# Side-chain swaps in a nanobody against an Alcanivorax protein

The target is a ketosteroid isomerase-like protein from Alcanivorax.

Target sequence: MTSNTTPQDSIREMAARWLDAIKAKDREGVLAMYSPSIRSFDVIFAQQVQGEEDYRQHWDRCMALCPGEPLFEMYDVTITVEGQLAVTHGLFKCGCEDENGEQKTGWMRGTLVWQQQGGEWLIVHEHLSNTYDPVSGDLITDWQPDHVPVPLMPVHTHS

The binder is a 122-residue nanobody (VHH).

Starting sequence: QVQLQESGGGLVQAGGSLRLSCAASGTDIANATMGWYRQAPGKERELVASINFGGRTKYADSVKGRFTISRDNAKNTVYLQMNSLKPEDTAVYYCAVQKLLWPGNVAGNLYWGQGTQVTVSS

Predicted starting complex, target first:
């Protein structure tokens, strides 16, 4: 029941559903939120992933790297909506439970671009990345927050 | 369970060559970073060479131009070709697998073989 939902609140709810689908390893649920012309810049494997069929193959390869439960949480989110276009920026705490049941996590950052298509907000672009040490070439995944990160879905008075 | 079995070590004269092999089981090396490390007596274990899922290699400065890491994903095996061997290459050589963990920027578990001795006589 959301009689006075702002456009930003609508995008926030859809981002939360996107996170839930990823955590559930629900490939088709994630794709249902994507435009058929999705262009994805992920952190691994391909320089880009373009379209639904390429995304399914990329998804399957990536999820083979997650023997246990995924963790995928979005923090310090900024949502900008202008007309039929929206942008979501955020910091991600992400990882997977390994084959021994141990959760391993790291931080990355990302941007989602949403567009209304046929009356629905669909993701048309995602960009996930890390910083890196230019001398060693190592990714930097161990961000040490200088503040308490704020989760995407602040709890309403019920949850 | 991940298991790594090295072979190909031994005694060789300086200037000679050896090829080390590491057969992996319990993991698919196509989605991992494979490495060769070595440890000489009284020294810390050091990276010699690595090869990632995309085929990108890294080498210690002391072995560049002499050692080549490669892999055969169909045999789930990684190799270290060692040419122009020197007495300072004498060490126990260990195969290692660094598993990837979703979403790809998180290191998974690191597994080690038992090691194989390489001795280079002057």
């Amino acid at each position: 029941m959301t009689s006075n939902t702002t456009p930003q609140d609508s995008i926030r709810e859809m981002a939360a559903r996107w996170l839930d689908a990823i955590k559930a390893k629900d490939r088709e649920g994630v794709l249902a939120m994507y435009s058929p012309s999705i262009r994805s810049f992920d952190v691994i494997f391909a320089q880009q992933v373009q379209g639904e069929e390429d995304y399914r193959q990329h998804w399957d390869r990536c999820m083979a790297l997650c023997p246990g439960e995924p963790l995928f949480e979005m923090y310090d989110v900024t949502i900008t909506v202008e007309g039929q276009l929206a942008v979501t920026h955020g910091l991600f705490k992400c990882g997977c439970e390994d084959e021994n049941g141990e959760q391993k996590t790291g931080w990355m950052r990302g941007t989602l671009v949403w567009q209304q298509q046929g009356g629905e907000w669909l993701i048309v672009h995602e960009h996930l990345s890390n910083t890196y040490d230019p001398v060693s070439g190592d990714l930097i995944t161990d961000w040490q927050p200088d503040h308490v990160p704020v989760p995407l879905m602040p709890v309403h008075t019920h949850s | 369970q991940v298991q790594l079995q090295e072979s190909g070590g031994g005694l060789v004269q300086a200037g000679g060559s050896l090829r080390l092999s590491c057969a992996a089981s319990g993991t698919d090396i196509a989605n991992a970073t494979m490495g060769w490390y070595r440890q000489a007596p009284g020294k810390e274990r050091e990276l010699v060479a690595s090869i990632n899922f995309g085929g990108r290699t890294k080498y210690a400065d002391s072995v560049k131009g002499r050692f080549t890491i490669s892999r055969d994903n169909a045999k789930n095996t990684v190799y270290l070709q060692m040419n122009s061997l020197k007495p300072e290459d004498t060490a126990v050589y260990y195969c290692a697998v660094q598993k990837l963990l979703w979403p790809g920027n998180v290191a998974g578990n690191l597994y080690w073989g038992q090691g194989t001795q390489v001795t280079v006589s002057s």

All structures and binding outcomes here are computed, and none comes from an experiment. Numbering runs sequentially along each chain and follows no antibody scheme.

The target's site includes a nonpolar surface formed by helix residues Ile22, Cys62, Met63 and Leu65 and strand residues Pro70, Phe72, Cys94, Cys96 and Met108. A target loop adds Ile44 and Phe45, while Asp98, Glu99 and Lys104 form a charged patch.

The starting binder works mainly through CDR3. Its Trp102 and Pro103 lie against the nonpolar surface, and its Lys99, Asn109 and Tyr111 meet the charged patch. Binder Asn31 in CDR1 and Phe53 in CDR2 also touch the target. Each variant is built on the running best, initially the starting design.

## 1. L101E

Consider L101E in CDR3, which is predicted to worsen binding. Binder Leu101 rests against target Cys96, Asp98 and Lys104. Glutamate keeps only the Lys104 contact and brings a negative charge close to target Glu99. Repulsion and lost packing plausibly both contribute, and the swap is dropped.

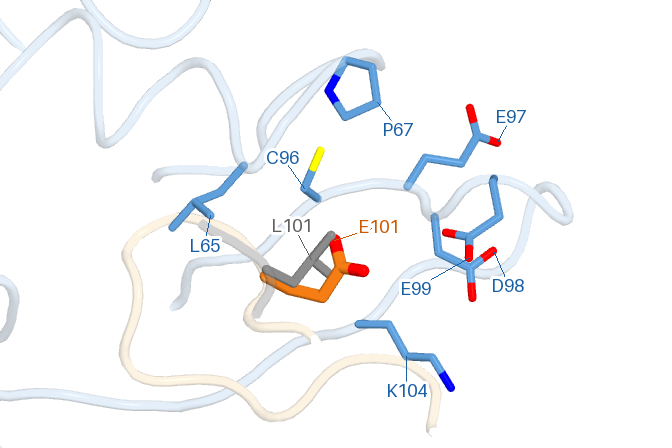
L101E, with the old side chain gray, the new one orange, and target residues including Cys96, Glu99 and Lys104 blue. Here and below, any dashes link polar atoms that lie close in one sampled model; only those that persist from model to model count as bonds in the text.

## 2. W102F

Compared with the running best, the binder carrying W102F shows a loss of predicted affinity. Binder Trp102 spans much of the nonpolar surface, including target Ile22, Met63, Pro70 and Phe72. Phenylalanine retains target Cys62 and Leu65 and picks up Val43 and Ile44, but gives up the rest. The smaller ring seems unable to cover what the indole covers, so tryptophan stays.

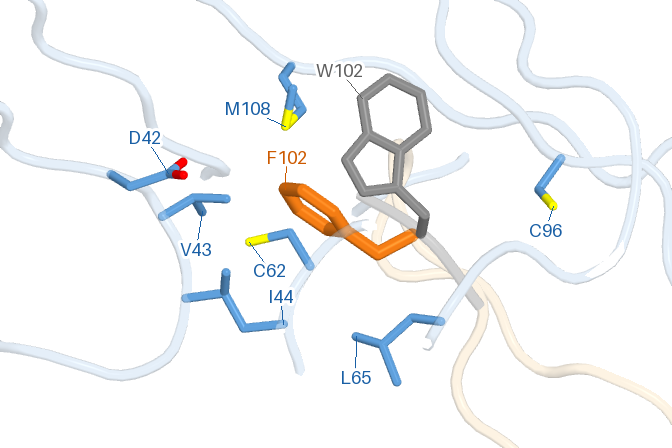
W102F beside target Val43, Ile44, Cys62 and Leu65.

## 3. L101T

Computed affinity after L101T stands about level with that of the running best. Threonine still touches target Cys96 and Lys104, though no longer Asp98. Elsewhere, binder Asn31 gains a hydrogen bond to target Arg61, while binder Trp102 loses its backbone bond to target Leu65. A small, uncharged residue appears tolerable here, but the swap is not carried forward.

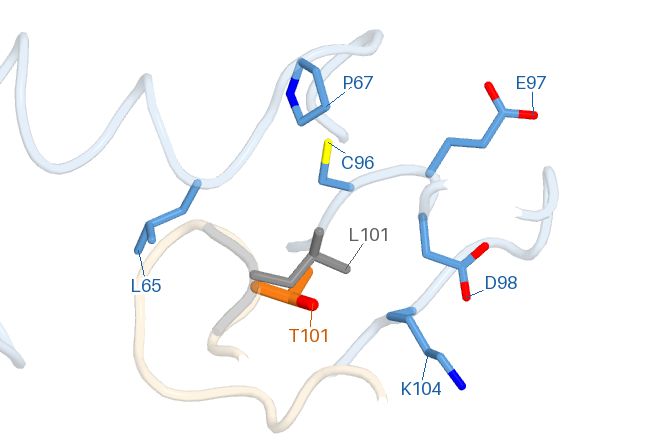
L101T with target Cys96, Asp98 and Lys104.

## 4. N105Y

The N105Y variant is expected to bind less tightly than the running best. In CDR3, binder Asn105 hydrogen-bonds to target Asn130 and the backbone of target Trp107. Tyrosine instead bonds to target Asp42 and leans on Val43 and Ile44, while binder Trp102 loses target Cys66, Pro70 and Phe72. The new contacts may come at the cost of displacing the loop, and asparagine stays.

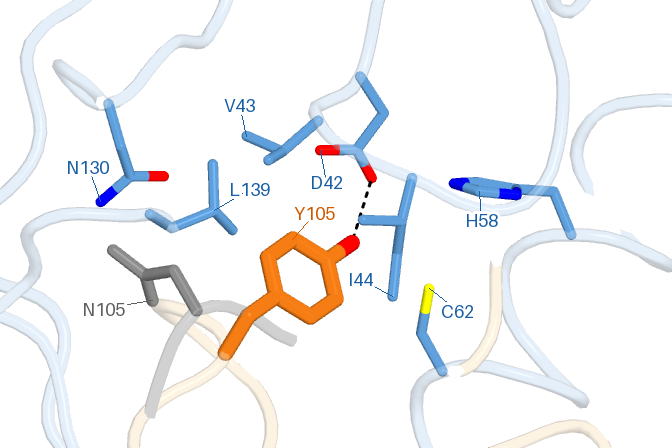
N105Y among target Asp42, Val43, Ile44 and Asn130.

## 5. Y111R

The Y111R variant's modelled engagement with the target likely fades. The hydrogen bond from binder Tyr111 to target Glu99 becomes a salt bridge. However, binder Lys99 stops packing against that glutamate, and binder Phe53 loses target Ile44 and Phe45. These losses may outweigh the new charge pair, and the swap is set aside.

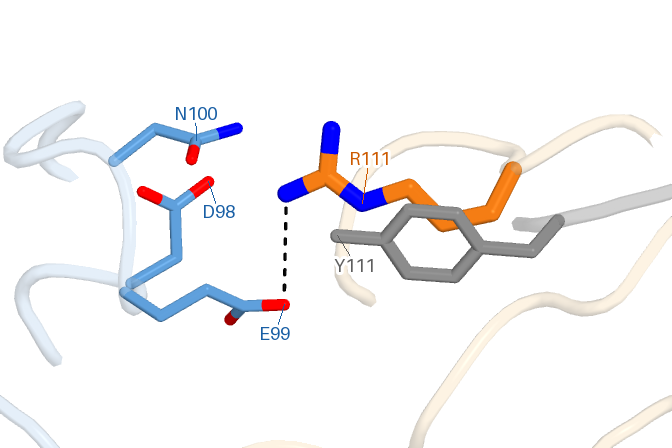
Y111R near target Asp98, Glu99 and Asn100.

## 6. V106L

Consider V106L in CDR3, which tends to leave predicted binding alone. Binder Val106 touches target Lys104 and Thr105, whereas leucine touches Thr105 and Thr141. Binder Asn109 loses hydrogen bonds to target Asp98 and Lys104, and binder Asn31 gains one to target Arg61. The changes seem to cancel, so the starting design remains the running best.

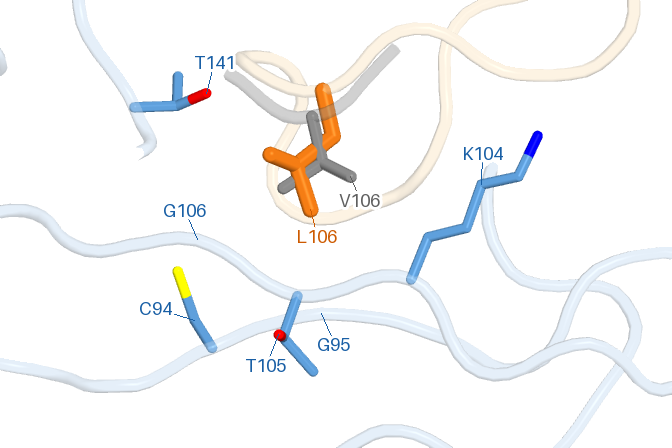
V106L alongside target Lys104, Thr105 and Thr141.

## 7. F53W

In comparison to the running best, the binder carrying F53W shows a gain in predicted affinity. Both rings at this CDR2 position lie against target Ile44 and Phe45, and the larger indole probably covers that nonpolar pair more fully. Binder Asn31 also gains a hydrogen bond to target Arg61, although that bond appears in variants that bring no improvement too. F53W is carried forward.

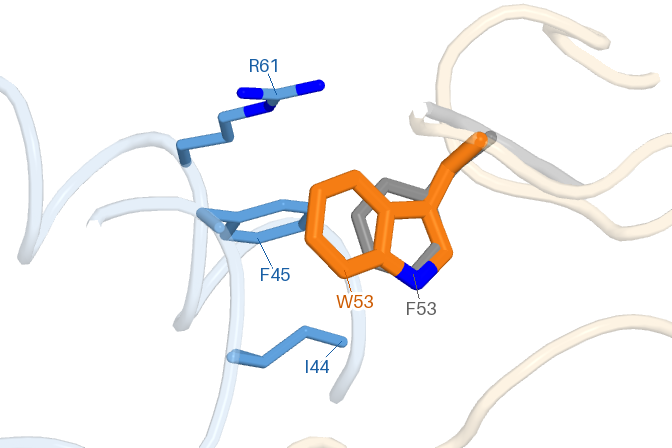
F53W with target Ile44, Phe45 and Arg61.

## 8. L100F

Predicted affinity after L100F stands below that of the running best. Binder Leu100 in CDR3 sits against target Leu65, which phenylalanine only grazes. Nearby, binder Trp102 gains target Trp59 but loses Cys66, Pro70 and Phe72, suggesting that the rigid ring changes how the loop sits. Leucine stays.

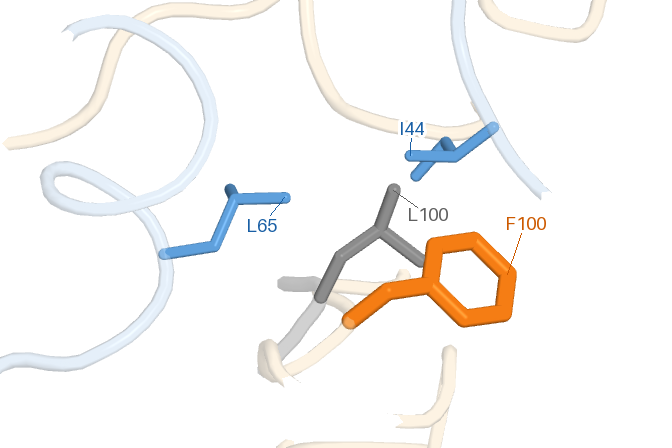
L100F next to target Ile44 and Leu65.

## 9. R56G

The R56G variant is predicted to bind less tightly than the running best. Neither residue at this CDR2 position makes a lasting target contact, so direct contacts do not explain the result. Glycine's flexibility may act at a distance, since binder Leu100 loses target Leu65 and binder Trp102 loses target Cys66 and Pro70. Arginine is retained.

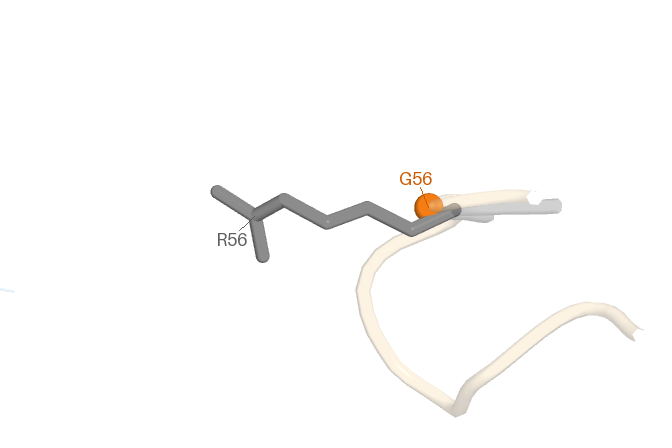
R56G, with no target residue close enough to be drawn.

## 10. V106R

The V106R variant's modelled engagement with the target likely intensifies. Arginine gives up valine's contact with target Lys104, keeps Thr105, reaches Thr141 and hydrogen-bonds to the Thr105 backbone. Binder Leu100 also gains target Phe45, and binder Trp102 gains target Cys96. Leucine reaches target Thr141 without benefit, so the hydrogen bond and the added packing nearby are likelier contributors. V106R joins F53W in the running best.

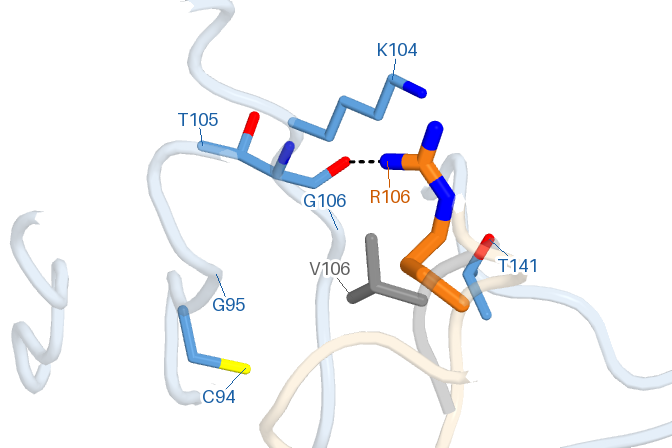
V106R beside target Lys104, Thr105, Gly106 and Thr141.

## 11. W53M

Consider W53M, which is predicted to worsen binding sharply. Methionine keeps target Phe45 but loses Ile44. Binder Ala30 and Asn31 also lose their hydrogen bonds to target Arg61, and binder Leu100 parts from target Phase45. A slim, flexible chain appears a poor substitute for a broad ring on this patch, so tryptophan stays.

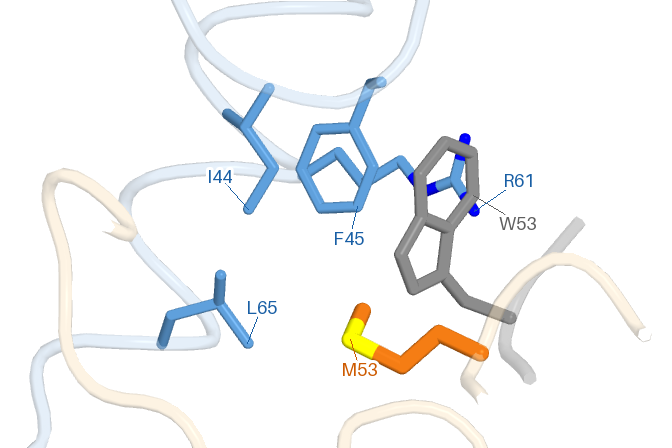
W53M with target Ile44, Phe45, Arg61 and Leu65.

## 12. L100W

Compared with the running best, the binder carrying L100W shows a large loss of computed affinity. Binder Leu100 now bridges target Phe45 and Leu65, whereas tryptophan merely brushes Leu65. As with phenylalanine here, binder Trp102 loses target Cys66, Pro70 and Phe72. Aromatic bulk again seems to unseat the loop, and the swap is dropped.

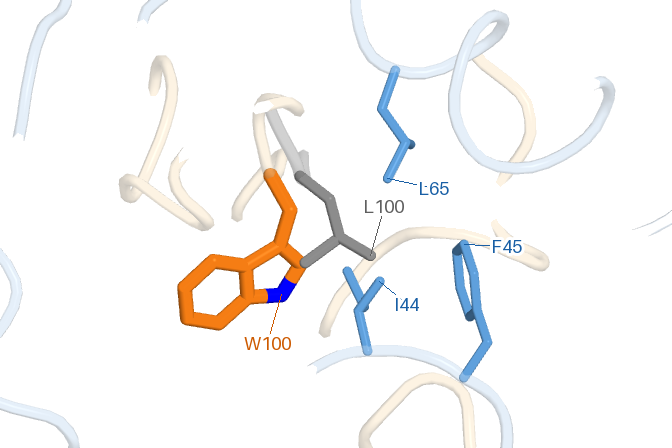
L100W near target Ile44, Phe45 and Leu65.

## 13. R106K

Predicted affinity after R106K stands far below that of the running best. Lysine preserves the charge and the bond to the target Thr105 backbone, and even adds a hydrogen bond to target Thr141, so its own contacts do not explain the drop. Further off, binder Trp102 loses target Ile22 and Cys66, and binder Leu100 trades target Phe45 for Ile44. Arginine may support a loop arrangement that lysine does not, and it stays.

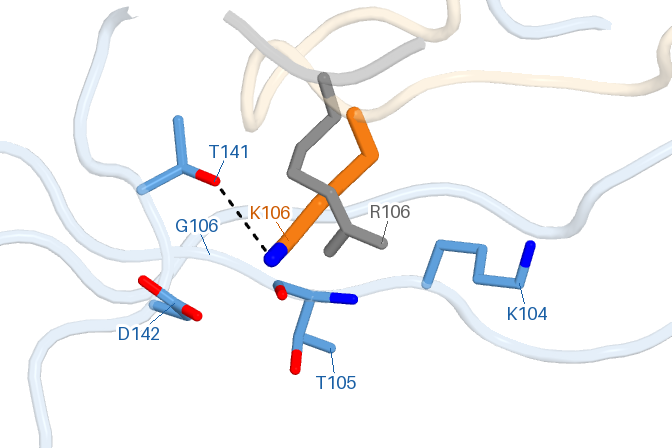
R106K alongside target Lys104, Thr105 and Thr141.

## 14. N105L

The N105L variant is expected to bind much less tightly than the running best. In that design, binder Asn105 nestles against target Met108 and Thr141, without its starting hydrogen bonds. Leucine makes only glancing contact with Thr141, and binder Leu100, Leu101 and Trp102 each lose some packing. Despite its similar size, the nonpolar side chain apparently fits poorly, and it is not kept.

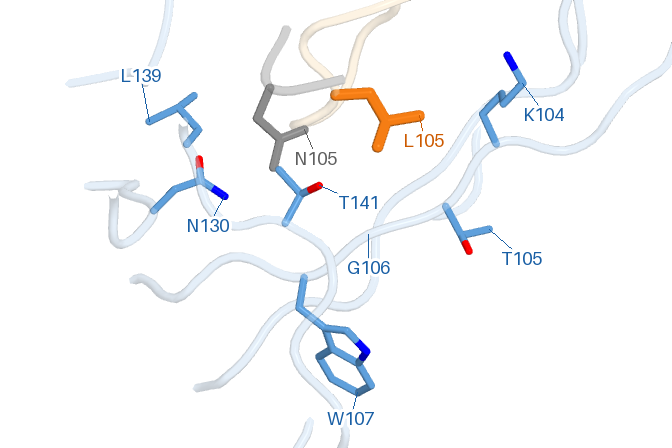
N105L among target Trp107, Asn130, Leu139 and Thr141.

## 15. L101F

The L101F variant's modelled engagement with the target likely fades steeply. Phenylalanine meets the same target residues as leucine: Cys96, Asp98 and Lys104. However, binder Trp102 loses target Cys96, and binder Asn109 loses its hydrogen bond to target Asp98. The ring may crowd its neighbours, though these changes look modest for so large a drop. Leucine stays.

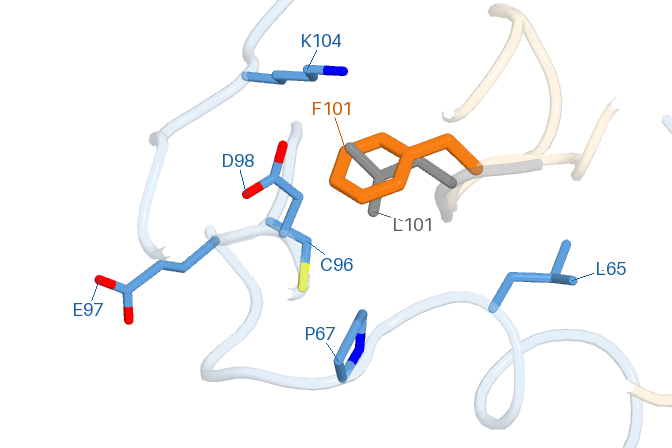
L101F with target Cys96, Asp98 and Lys104.

## 16. L100I

Consider L100I, which greatly worsens predicted binding. Leucine's packing against target Phe45 and Leu65 gives way to faint contact with Ile44 and Leu65. Binder Leu101 loses target Cys96, and binder Trp102 loses target Ile22 and Cys66. Isoleucine is the same size as leucine but branches closer to the backbone, so shape seems to matter as well as bulk. The swap is discarded.

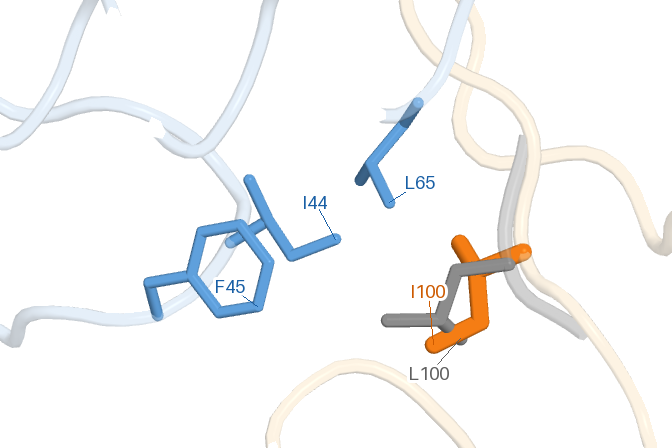
L100I next to target Ile44, Phe45 and Leu65.

## 17. N105H

In comparison to the running best, the binder carrying N105H shows a large loss of predicted affinity. Histidine leaves target Met108 and Thr141 for Val43 and Ile44, which tyrosine also contacts from this position. Binder Leu100 loses target Phe45, and binder Trp102 loses target Cys96. A ring here seems to settle on a different surface at its neighbours' expense, so asparagine stays.

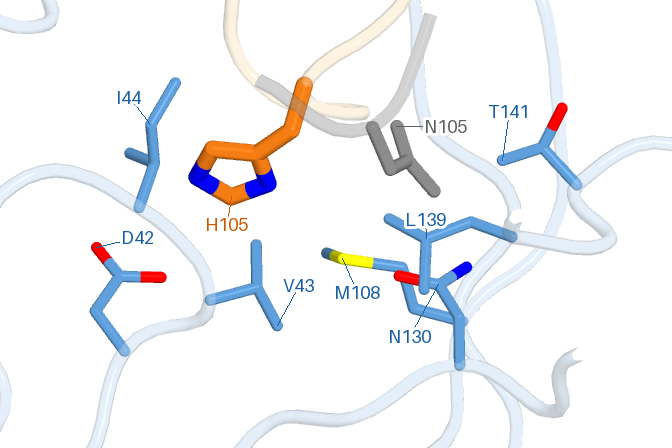
N105H among target Val43, Ile44, Met108 and Thr141.

## 18. N105V

Computed affinity after N105V stands far below that of the running best. Valine loses target Met108 and Thr141 and finds no stable partner. Binder Leu101 and Trp102 both lose target Cys96, and the tryptophan also loses target Gly95. The branched side chain may disfavour a backbone shape that asparagine allows, and the swap is not kept.

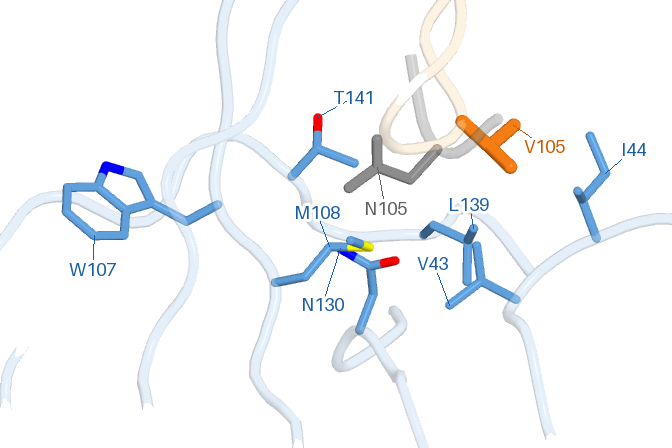
N105V with target Trp107, Met108, Asn130 and Thr141.

## The resulting design

The overall best is F53W+V106R. It is predicted to bind better than the starting design, and its interface is modelled with confidence.

Final sequence: QVQLQESGGGLVQAGGSLRLSCAASGTDIANATMGWYRQAPGKERELVASINWGGRTKYADSVKGRFTISRDNAKNTVYLQMNSLKPEDTAVYYCAVQKLLWPGNRAGNLYWGQGTQVTVSS

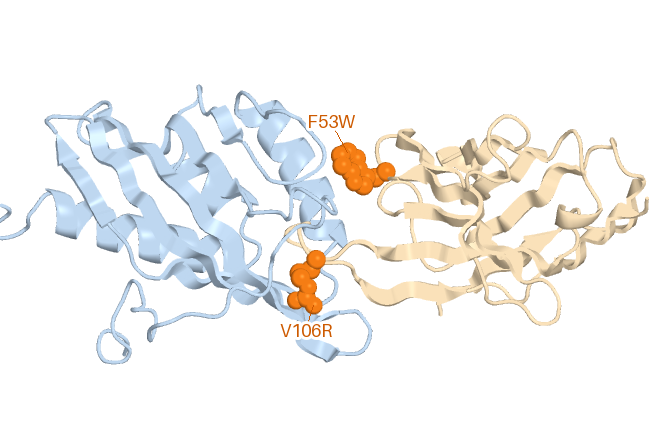
The whole final complex, with the target pale blue, the binder pale orange and the F53W+V106R side chains as orange spheres.

## What this target wants from a binder

The predictions favor a CDR3 that spreads Trp102 across the target's nonpolar surface, with binder Pro103 against target Cys94 and Met108. Many unfavorable swaps elsewhere strip contacts from this tryptophan, so a new side chain is best judged by its effect on the whole loop.

Around it, they favor leucine at binder position 100, against target Phe45 and Leu65, and a modest, uncharged residue such as leucine or threonine at 101. Asparagine outperforms every replacement tried at binder position 105. At 106, arginine does best, lying along target Thr105 and Thr141.

In CDR2, the predictions favor a broad aromatic at 53, preferably tryptophan, over target Ile44 and Phe45. The best design also has polar links from binder Lys99, Asn109 and Tyr111 to the charged patch, and from binder Ala30 and Asn31 to target Arg61, though of these only Tyr111 is varied.

In the binder, the predictions argue against a smaller ring at 102, aromatics or isoleucine at 100, glutamate or phenylalanine at 101, and rings or branched nonpolar chains at 105. They also disfavor methionine at 53, glycine at 56 and arginine at 111. Even swaps that look conservative, such as L100I and R106K, carry large predicted costs at this site.